How does a small binding protein get a grip on a greasy helix, the exposed backbone of a strand and a scattering of charges, all at once? That is the problem posed by this site on an SRPBCC family protein from Chloroflexi bacterium 13_1_40CM_4_68_4. Every structure and binding effect here is computed, and none is measured.

Here is the target, possibly a single domain of the protein: MERIRARVLPREGSTPVLLLGAIREYASQETRNPWVVRSRRPFVLEHRSPRAEGVRYELSKDGDAVSLLIAGARARLGLAYAMTMLASARFSEHVGRVELELPTPPAQRRGRR

And here is the starting nanobody: QVQLQESGGGLVQPGGSLRLSCAASGSFSRIILMGWYRQAPGKQREPVAISSLGKLEVYAEPVKGRFTISRDNAQNKVYLQMNSLKPEDTAVYYCWLFDGDLFGDSWGQGTQVTVSS

In silico complex, binder last:
Amino acid sequence: MERIRARVLPREGSTPVLLLGAIREYASQETRNPWVVRSRRPFVLEHRSPRAEGVRYELSKDGDAVSLLIAGARARLGLAYAMTMLASARFSEHVGRVELELPTPPAQRRGRR
Amino acid sequence: QVQLQESGGGLVQPGGSLRLSCAASGSFSRIILMGWYRQAPGKQREPVAISSLGKLEVYAEPVKGRFTISRDNAQNKVYLQMNSLKPEDTAVYYCWLFDGDLFGDSWGQGTQVTVSS
Repeated sequence: MERIRARVLPREGSTPVLLLGAIREYASQETRNPWVVRSRRPFVLEHRSPRAEGVRYELSKDGDAVSLLIAGARARLGLAYAMTMLASARFSEHVGRVELELPTPPAQRRGRR
Repeated sequence: QVQLQESGGGLVQPGGSLRLSCAASGSFSRIILMGWYRQAPGKQREPVAISSLGKLEVYAEPVKGRFTISRDNAQNKVYLQMNSLKPEDTAVYYCWLFDGDLFGDSWGQGTQVTVSS
């Protein structure tokens, strides 16, 4: 199972609340929408493409950004779908940049299992 | 069928610079994303930098501030300027694209980058 953590930073003139709200509004539309809302709290999306089957997109406000957690066996392809959405003209007034975080480092014991 | 041709890899000392290039050819419709992944020995392939149609750029944290992605949309080329290279940047670097109309990705064959004294 893969996990990709990203921070979506709003552009000047937007905020994390406005950006997350714009995503909620878009994803909740009933027509011609490739995204499916699976949960409102936590806010979770899935993509209708069979190629993204089993990929979960969890979004939340996180300080100055929107946190995006992408999880599933195909999370790498899932990132492409998320970036395609975020880069579209619909979100151009909200999205400034996206930063990919390293996988959450475990609070690890040395010695692999 | 899309072909990706990478160039620009090589051996460089720590602190040095390299510029990777990649050109897409063949059958594609609308390339939304182009970028670079890398795979170090014994590690999984990881994203390095991804560019949309010139508007949104994404960097992995270890390379932010040192690597710069750029893109020539007219020629379907993507570049990675790698500055202040470190031994941990040693990996095979793969060009990658995502075609928004075909909802599919494609990979290059990889180019070796080695950072060593």

Numbering runs sequentially along each chain, with no antibody scheme. The binder's CDR loops meet the target helix spanning R76 to A87, while CDR2 and the nearby framework lie along the strand around target V98 and L100. We compare each mutant with the reference, the best design so far, beginning with this one.

## Serine 52 to glutamate

Compared with the reference, the binder carrying S52→E shows a large predicted loss of affinity. S52, in CDR2, only grazes target A87, and the mutant has no reliable docking position. Perhaps a longer, charged side chain cannot fit beside that nonpolar patch.

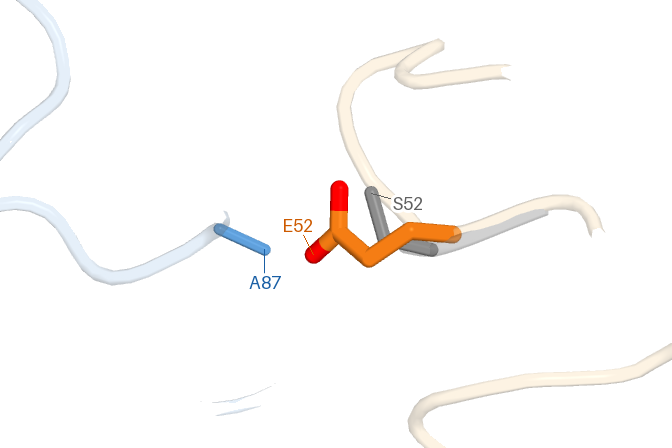
S52→E beside target A87, with the old side chain in gray, the new one in orange and target residues in blue. Each close-up shows one of several predicted models, with close polar atoms joined by dashes; the text goes by what most predictions agree on, which may be fewer bonds.

## Isoleucine 50 to glutamine

Next comes I50→Q, and predicted affinity falls sharply. I50, also in CDR2, rests against target M83. Glutamine's placement is uncertain, but its amide would probably give up water there without finding a hydrogen-bond partner.

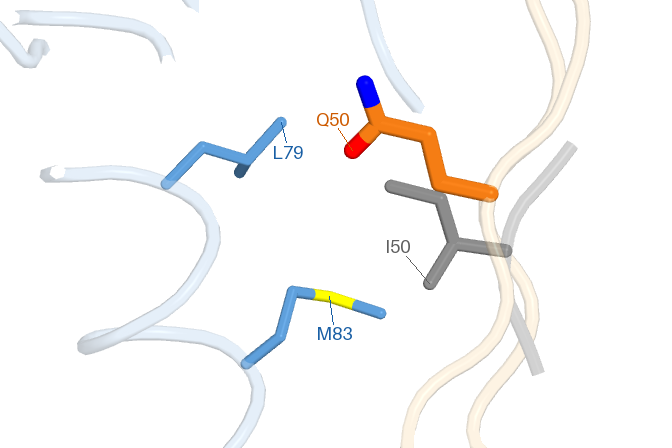
I50→Q with target L79 and M83.

## Phenylalanine 98 to proline

With F98→P, the binder is expected to bind far less tightly. This CDR3 ring covers L77, A80 and Y81 on the target helix. No dependable complex emerges with proline, which removes the ring and may also bend the loop.

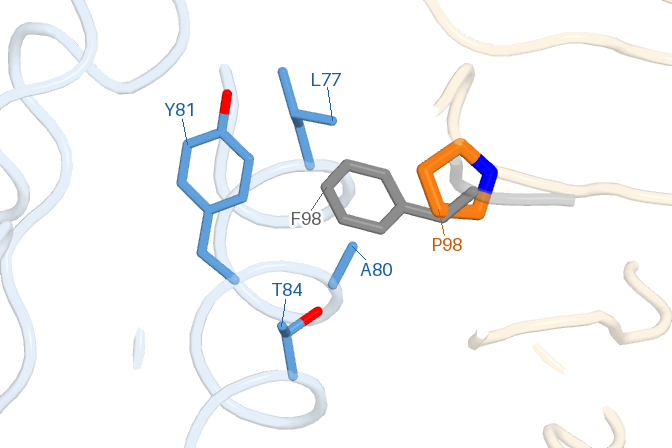
F98→P, overlaid on the reference pose, with target L77, A80, Y81 and T84.

## Isoleucine 50 to valine

The modelled effect of I50→V on target engagement is a large reduction. Valine stays hydrophobic and is just one carbon smaller, yet the binding position becomes uncertain. The contact with target M83 seems to need isoleucine's reach as well as its greasiness.

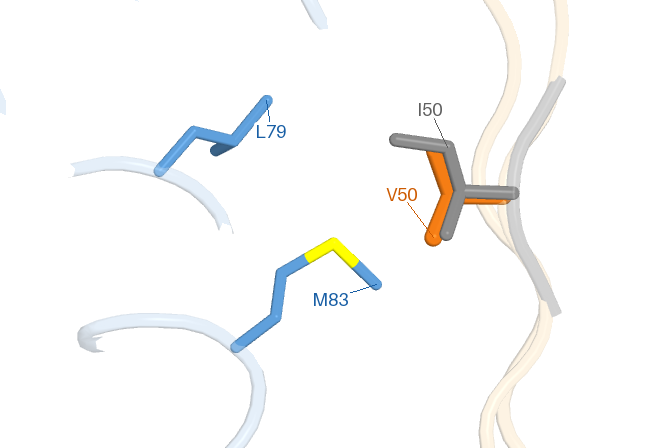
I50→V, overlaid on the reference pose, with target L79 and M83.

## Leucine 33 to methionine

Against the reference, L33→M brings a predicted loss of affinity. L33, in CDR1, nestles against target A80 and M83, while the mutant's contacts cannot be assigned with confidence. Methionine is similarly nonpolar, so its flexible, unbranched shape may be the difficulty.

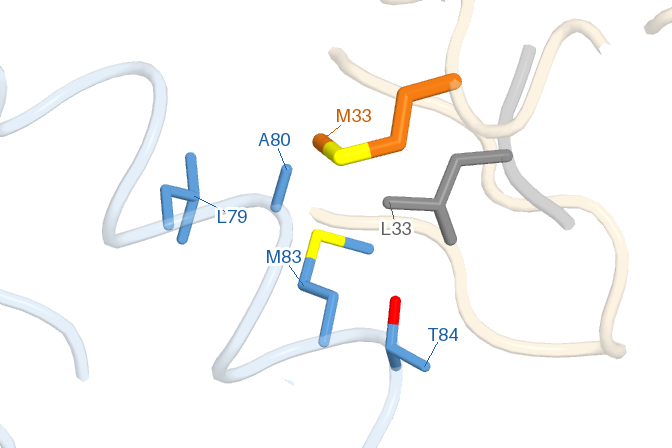
L33→M with target L79, A80, M83 and T84.

## Leucine 33 to arginine

For L33→R, computed affinity drops steeply, and again we have no trustworthy placement. Arginine also lacks leucine's compact shape, and it brings a charge toward target A80 and M83, which plausibly explains the larger penalty.

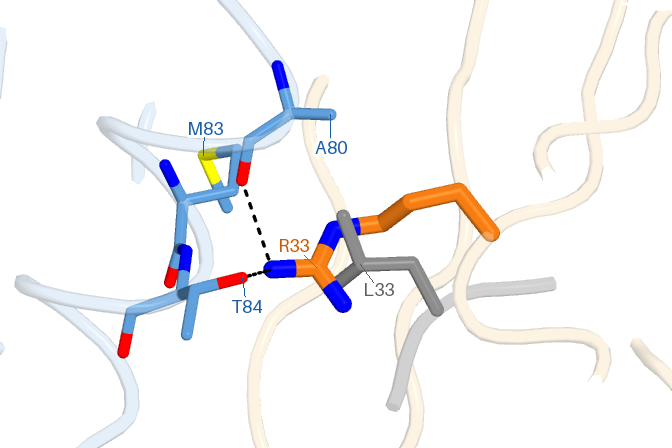
L33→R with target A80, M83 and T84.

## Valine 58 to tyrosine

With V58→Y, we expect much weaker binding. V58, in CDR2, bridges the target's helix and strand, touching M83, V98 and L100. The mutant fails to dock convincingly, perhaps because this nonpolar niche is too small for a phenol ring.

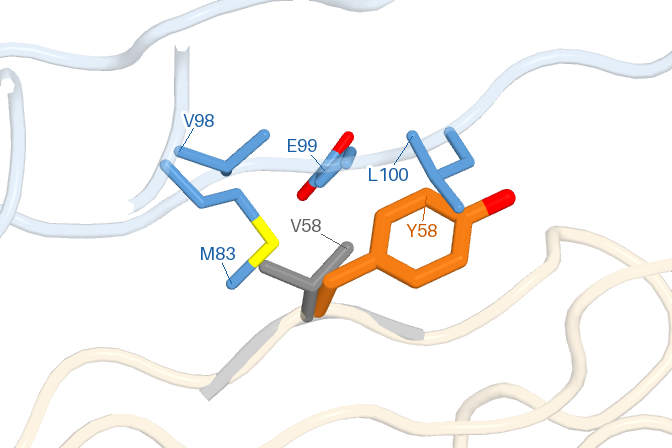
V58→Y, overlaid on the reference pose, with target M83, V98, E99 and L100.

## Tryptophan 96 to lysine

The predicted effect of W96→K is a severe reduction in engagement. W96, at the base of CDR3, lies over target A80, and the lysine mutant finds no clear position. A tiny alanine likely suits a broad ring better than a flexible, charged chain.

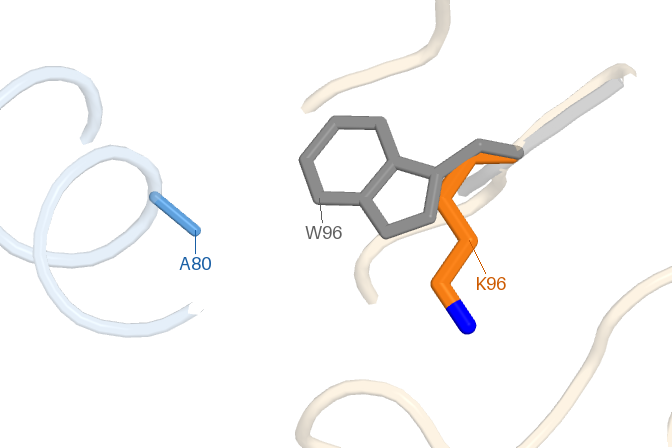
W96→K, overlaid on the reference pose, with target A80.

## Isoleucine 50 to aspartate

Relative to the reference, I50→D shows a large computed loss of affinity. The isoleucine contact with target M83 gives way to an unresolved complex. Aspartate is both short and charged, so it may combine the drawbacks of valine and glutamine.

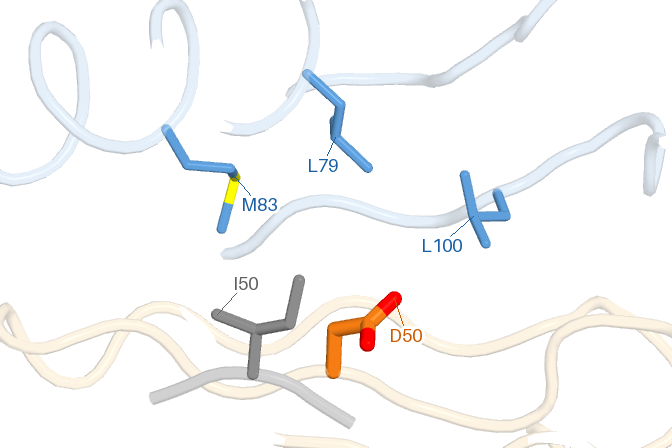
I50→D with target L79, M83 and L100.

## Phenylalanine 103 to glycine

Now F103→G, and predicted affinity rises. In CDR3, F103 hydrogen-bonds to target R51 through its backbone. Glycine keeps that bond and adds another from its backbone to target Y81. The ring appears dispensable, and removing it may let the loop settle more comfortably. This mutant becomes the reference.

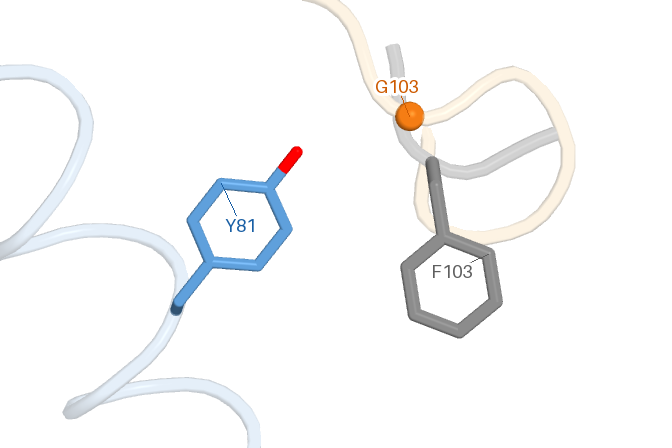
F103→G beside target Y81.

## Leucine 56 to isoleucine

With L56→I, the binder is expected to hold much less tightly. L56, in CDR2, touches target L86, A87, V95, R97 and V98. Isoleucine keeps A87 and V98 and picks up M83, but loses the others. The atoms are the same, so branching next to the backbone presumably spoils the fit.

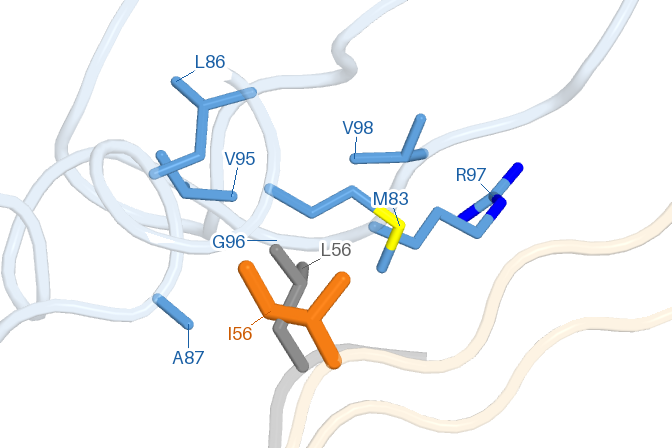
L56→I with target M83, L86, A87 and the stretch from V95 to V98.

## Tyrosine 59 to serine

The computed effect of Y59→S is a steep decline in engagement. Y59, in CDR2, pairs backbone to backbone with target V98 and L100. Serine merely brushes that strand, and binder G103 also loses its bond to target Y81. The tyrosine side chain may therefore hold its own backbone in position for pairing.

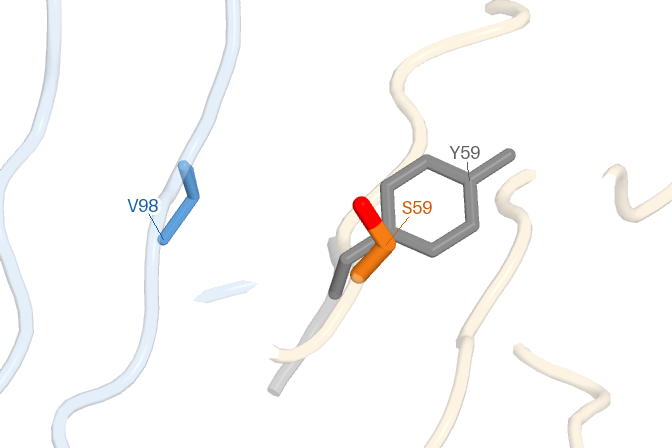
Y59→S beside target V98.

## Phenylalanine 98 to tyrosine

Compared with the reference, F98→Y shows a large predicted loss of affinity. The ring still meets target L77 and A80, but no longer Y81. Binder I32 also loses target T84, and G103 loses its bond to Y81. The extra hydroxyl seems to disturb a close fit along the helix.

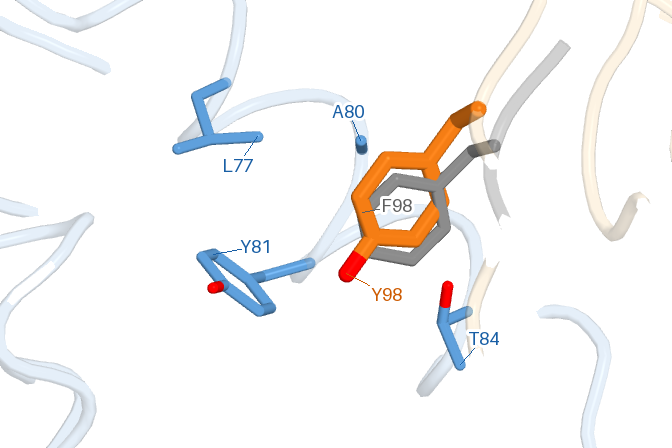
F98→Y with target L77, A80, Y81 and T84.

## Aspartate 105 to glutamate

For D105→E, modelled affinity climbs sharply. D105, in CDR3, leans against target L77. Glutamate keeps that contact and forms a salt bridge with target R76, presumably because the extra methylene brings its charge within reach. The gain comes even though binder L56 loses target V95 and R97, and G103 loses its bond to Y81. We carry this replacement forward alongside G103.

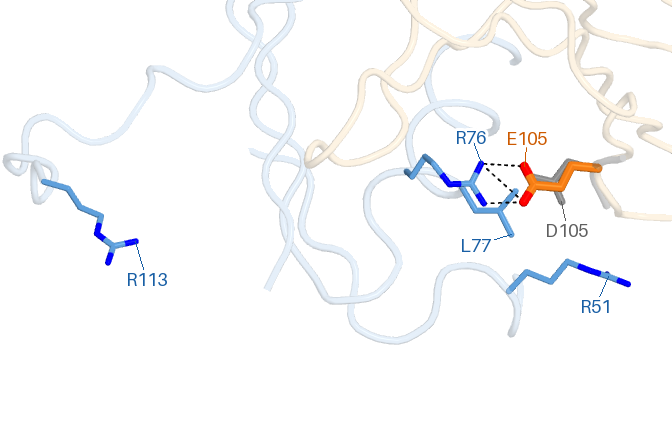
D105→E with target R51, R76, L77 and R113.

## Glycine 103 to asparagine

With G103→N, the binder is expected to bind more tightly. The backbone bond to target R51 persists, while binder P62 loses touch with target L102, so the contacts do not explain the gain. Like glycine, asparagine tolerates unusual backbone angles, which might suit this loop. The reference now carries N103 and E105.

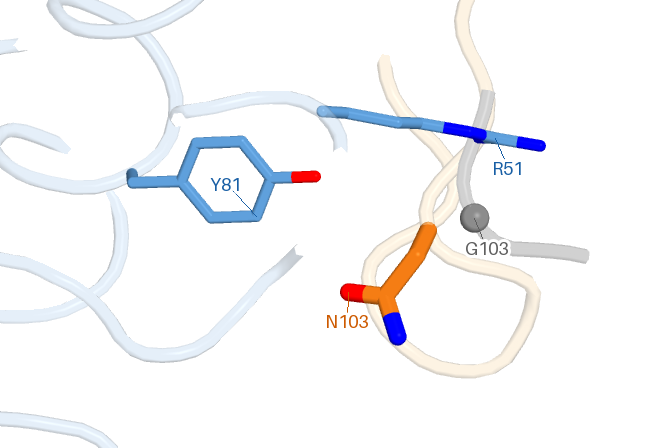
G103→N with target R51 and Y81.

## Leucine 56 to valine

The predicted effect of L56→V is a large drop in engagement. In the current reference, leucine meets target M83, L86 and A87, whereas valine meets A87 and V95. Like isoleucine, it branches early and loses L86, suggesting that leucine's shape is needed to reach that residue.

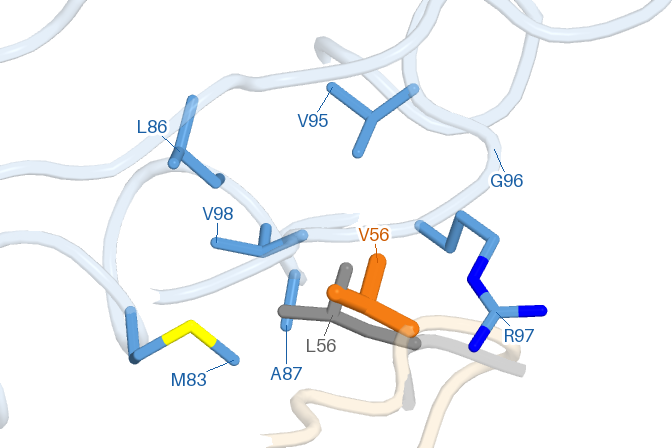
L56→V with target M83, L86, A87 and the stretch from V95 to V98.

## Valine 58 to threonine

Against the reference, V58→T shows a large computed loss of affinity. Threonine retains target M83, V98 and L100, and binder L56 even gains V95, R97 and V98, so the contacts alone do not account for it. A likely cost is burying a hydroxyl where valine offers a methyl.

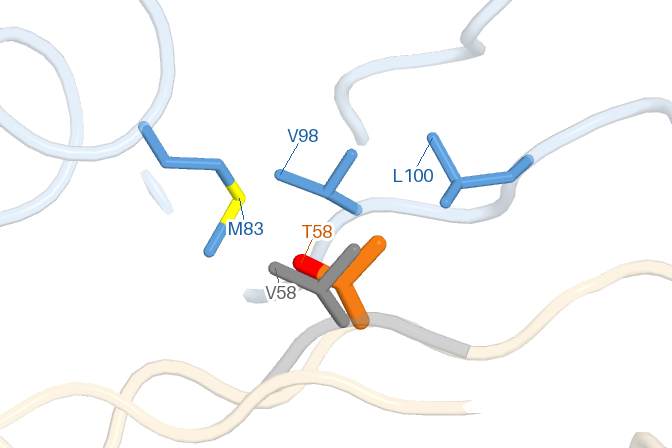
V58→T with target M83, V98 and L100.

## What the target asks of a binder

The best design overall carries F103→N/D105→E. It has a confidently modelled interface and is predicted to bind far more tightly than the starting nanobody.

Here is its sequence: QVQLQESGGGLVQPGGSLRLSCAASGSFSRIILMGWYRQAPGKQREPVAISSLGKLEVYAEPVKGRFTISRDNAQNKVYLQMNSLKPEDTAVYYCWLFDGDLNGESWGQGTQVTVSS

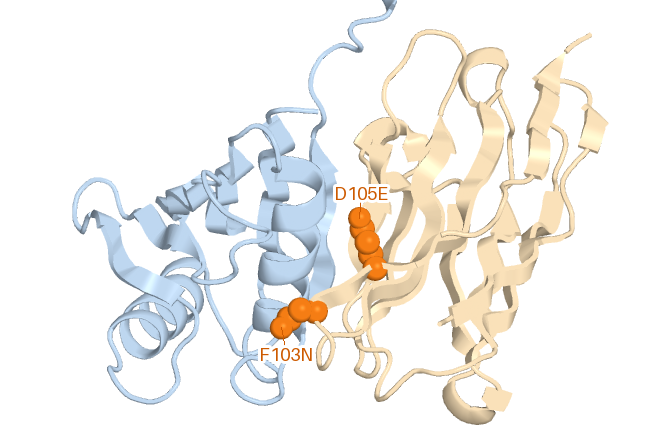
The whole final complex, with the target in pale blue, the binder in pale orange and the side chains that differ from the start as orange spheres.

The predictions favor a closely fitted nonpolar core. On the binder, that means L33 and I50 against target M83, W96 over A80, F98 against L77, A80 and Y81, L56 reaching L86, and V58 between helix and strand. They also favor keeping Y59, whose backbone pairs with the target strand, and a small residue at 52.

The predicted gains lie in CDR3, near the target's arginines. Position 105 prefers glutamate, long enough to pair with R76. Position 103 bonds to R51 through its backbone and does best with asparagine among the residues tried.

Avoid charges and added polar groups in the core, and be wary of replacements that look conservative. In these models, one missing carbon, one shifted branch or one extra hydroxyl is enough to weaken binding substantially.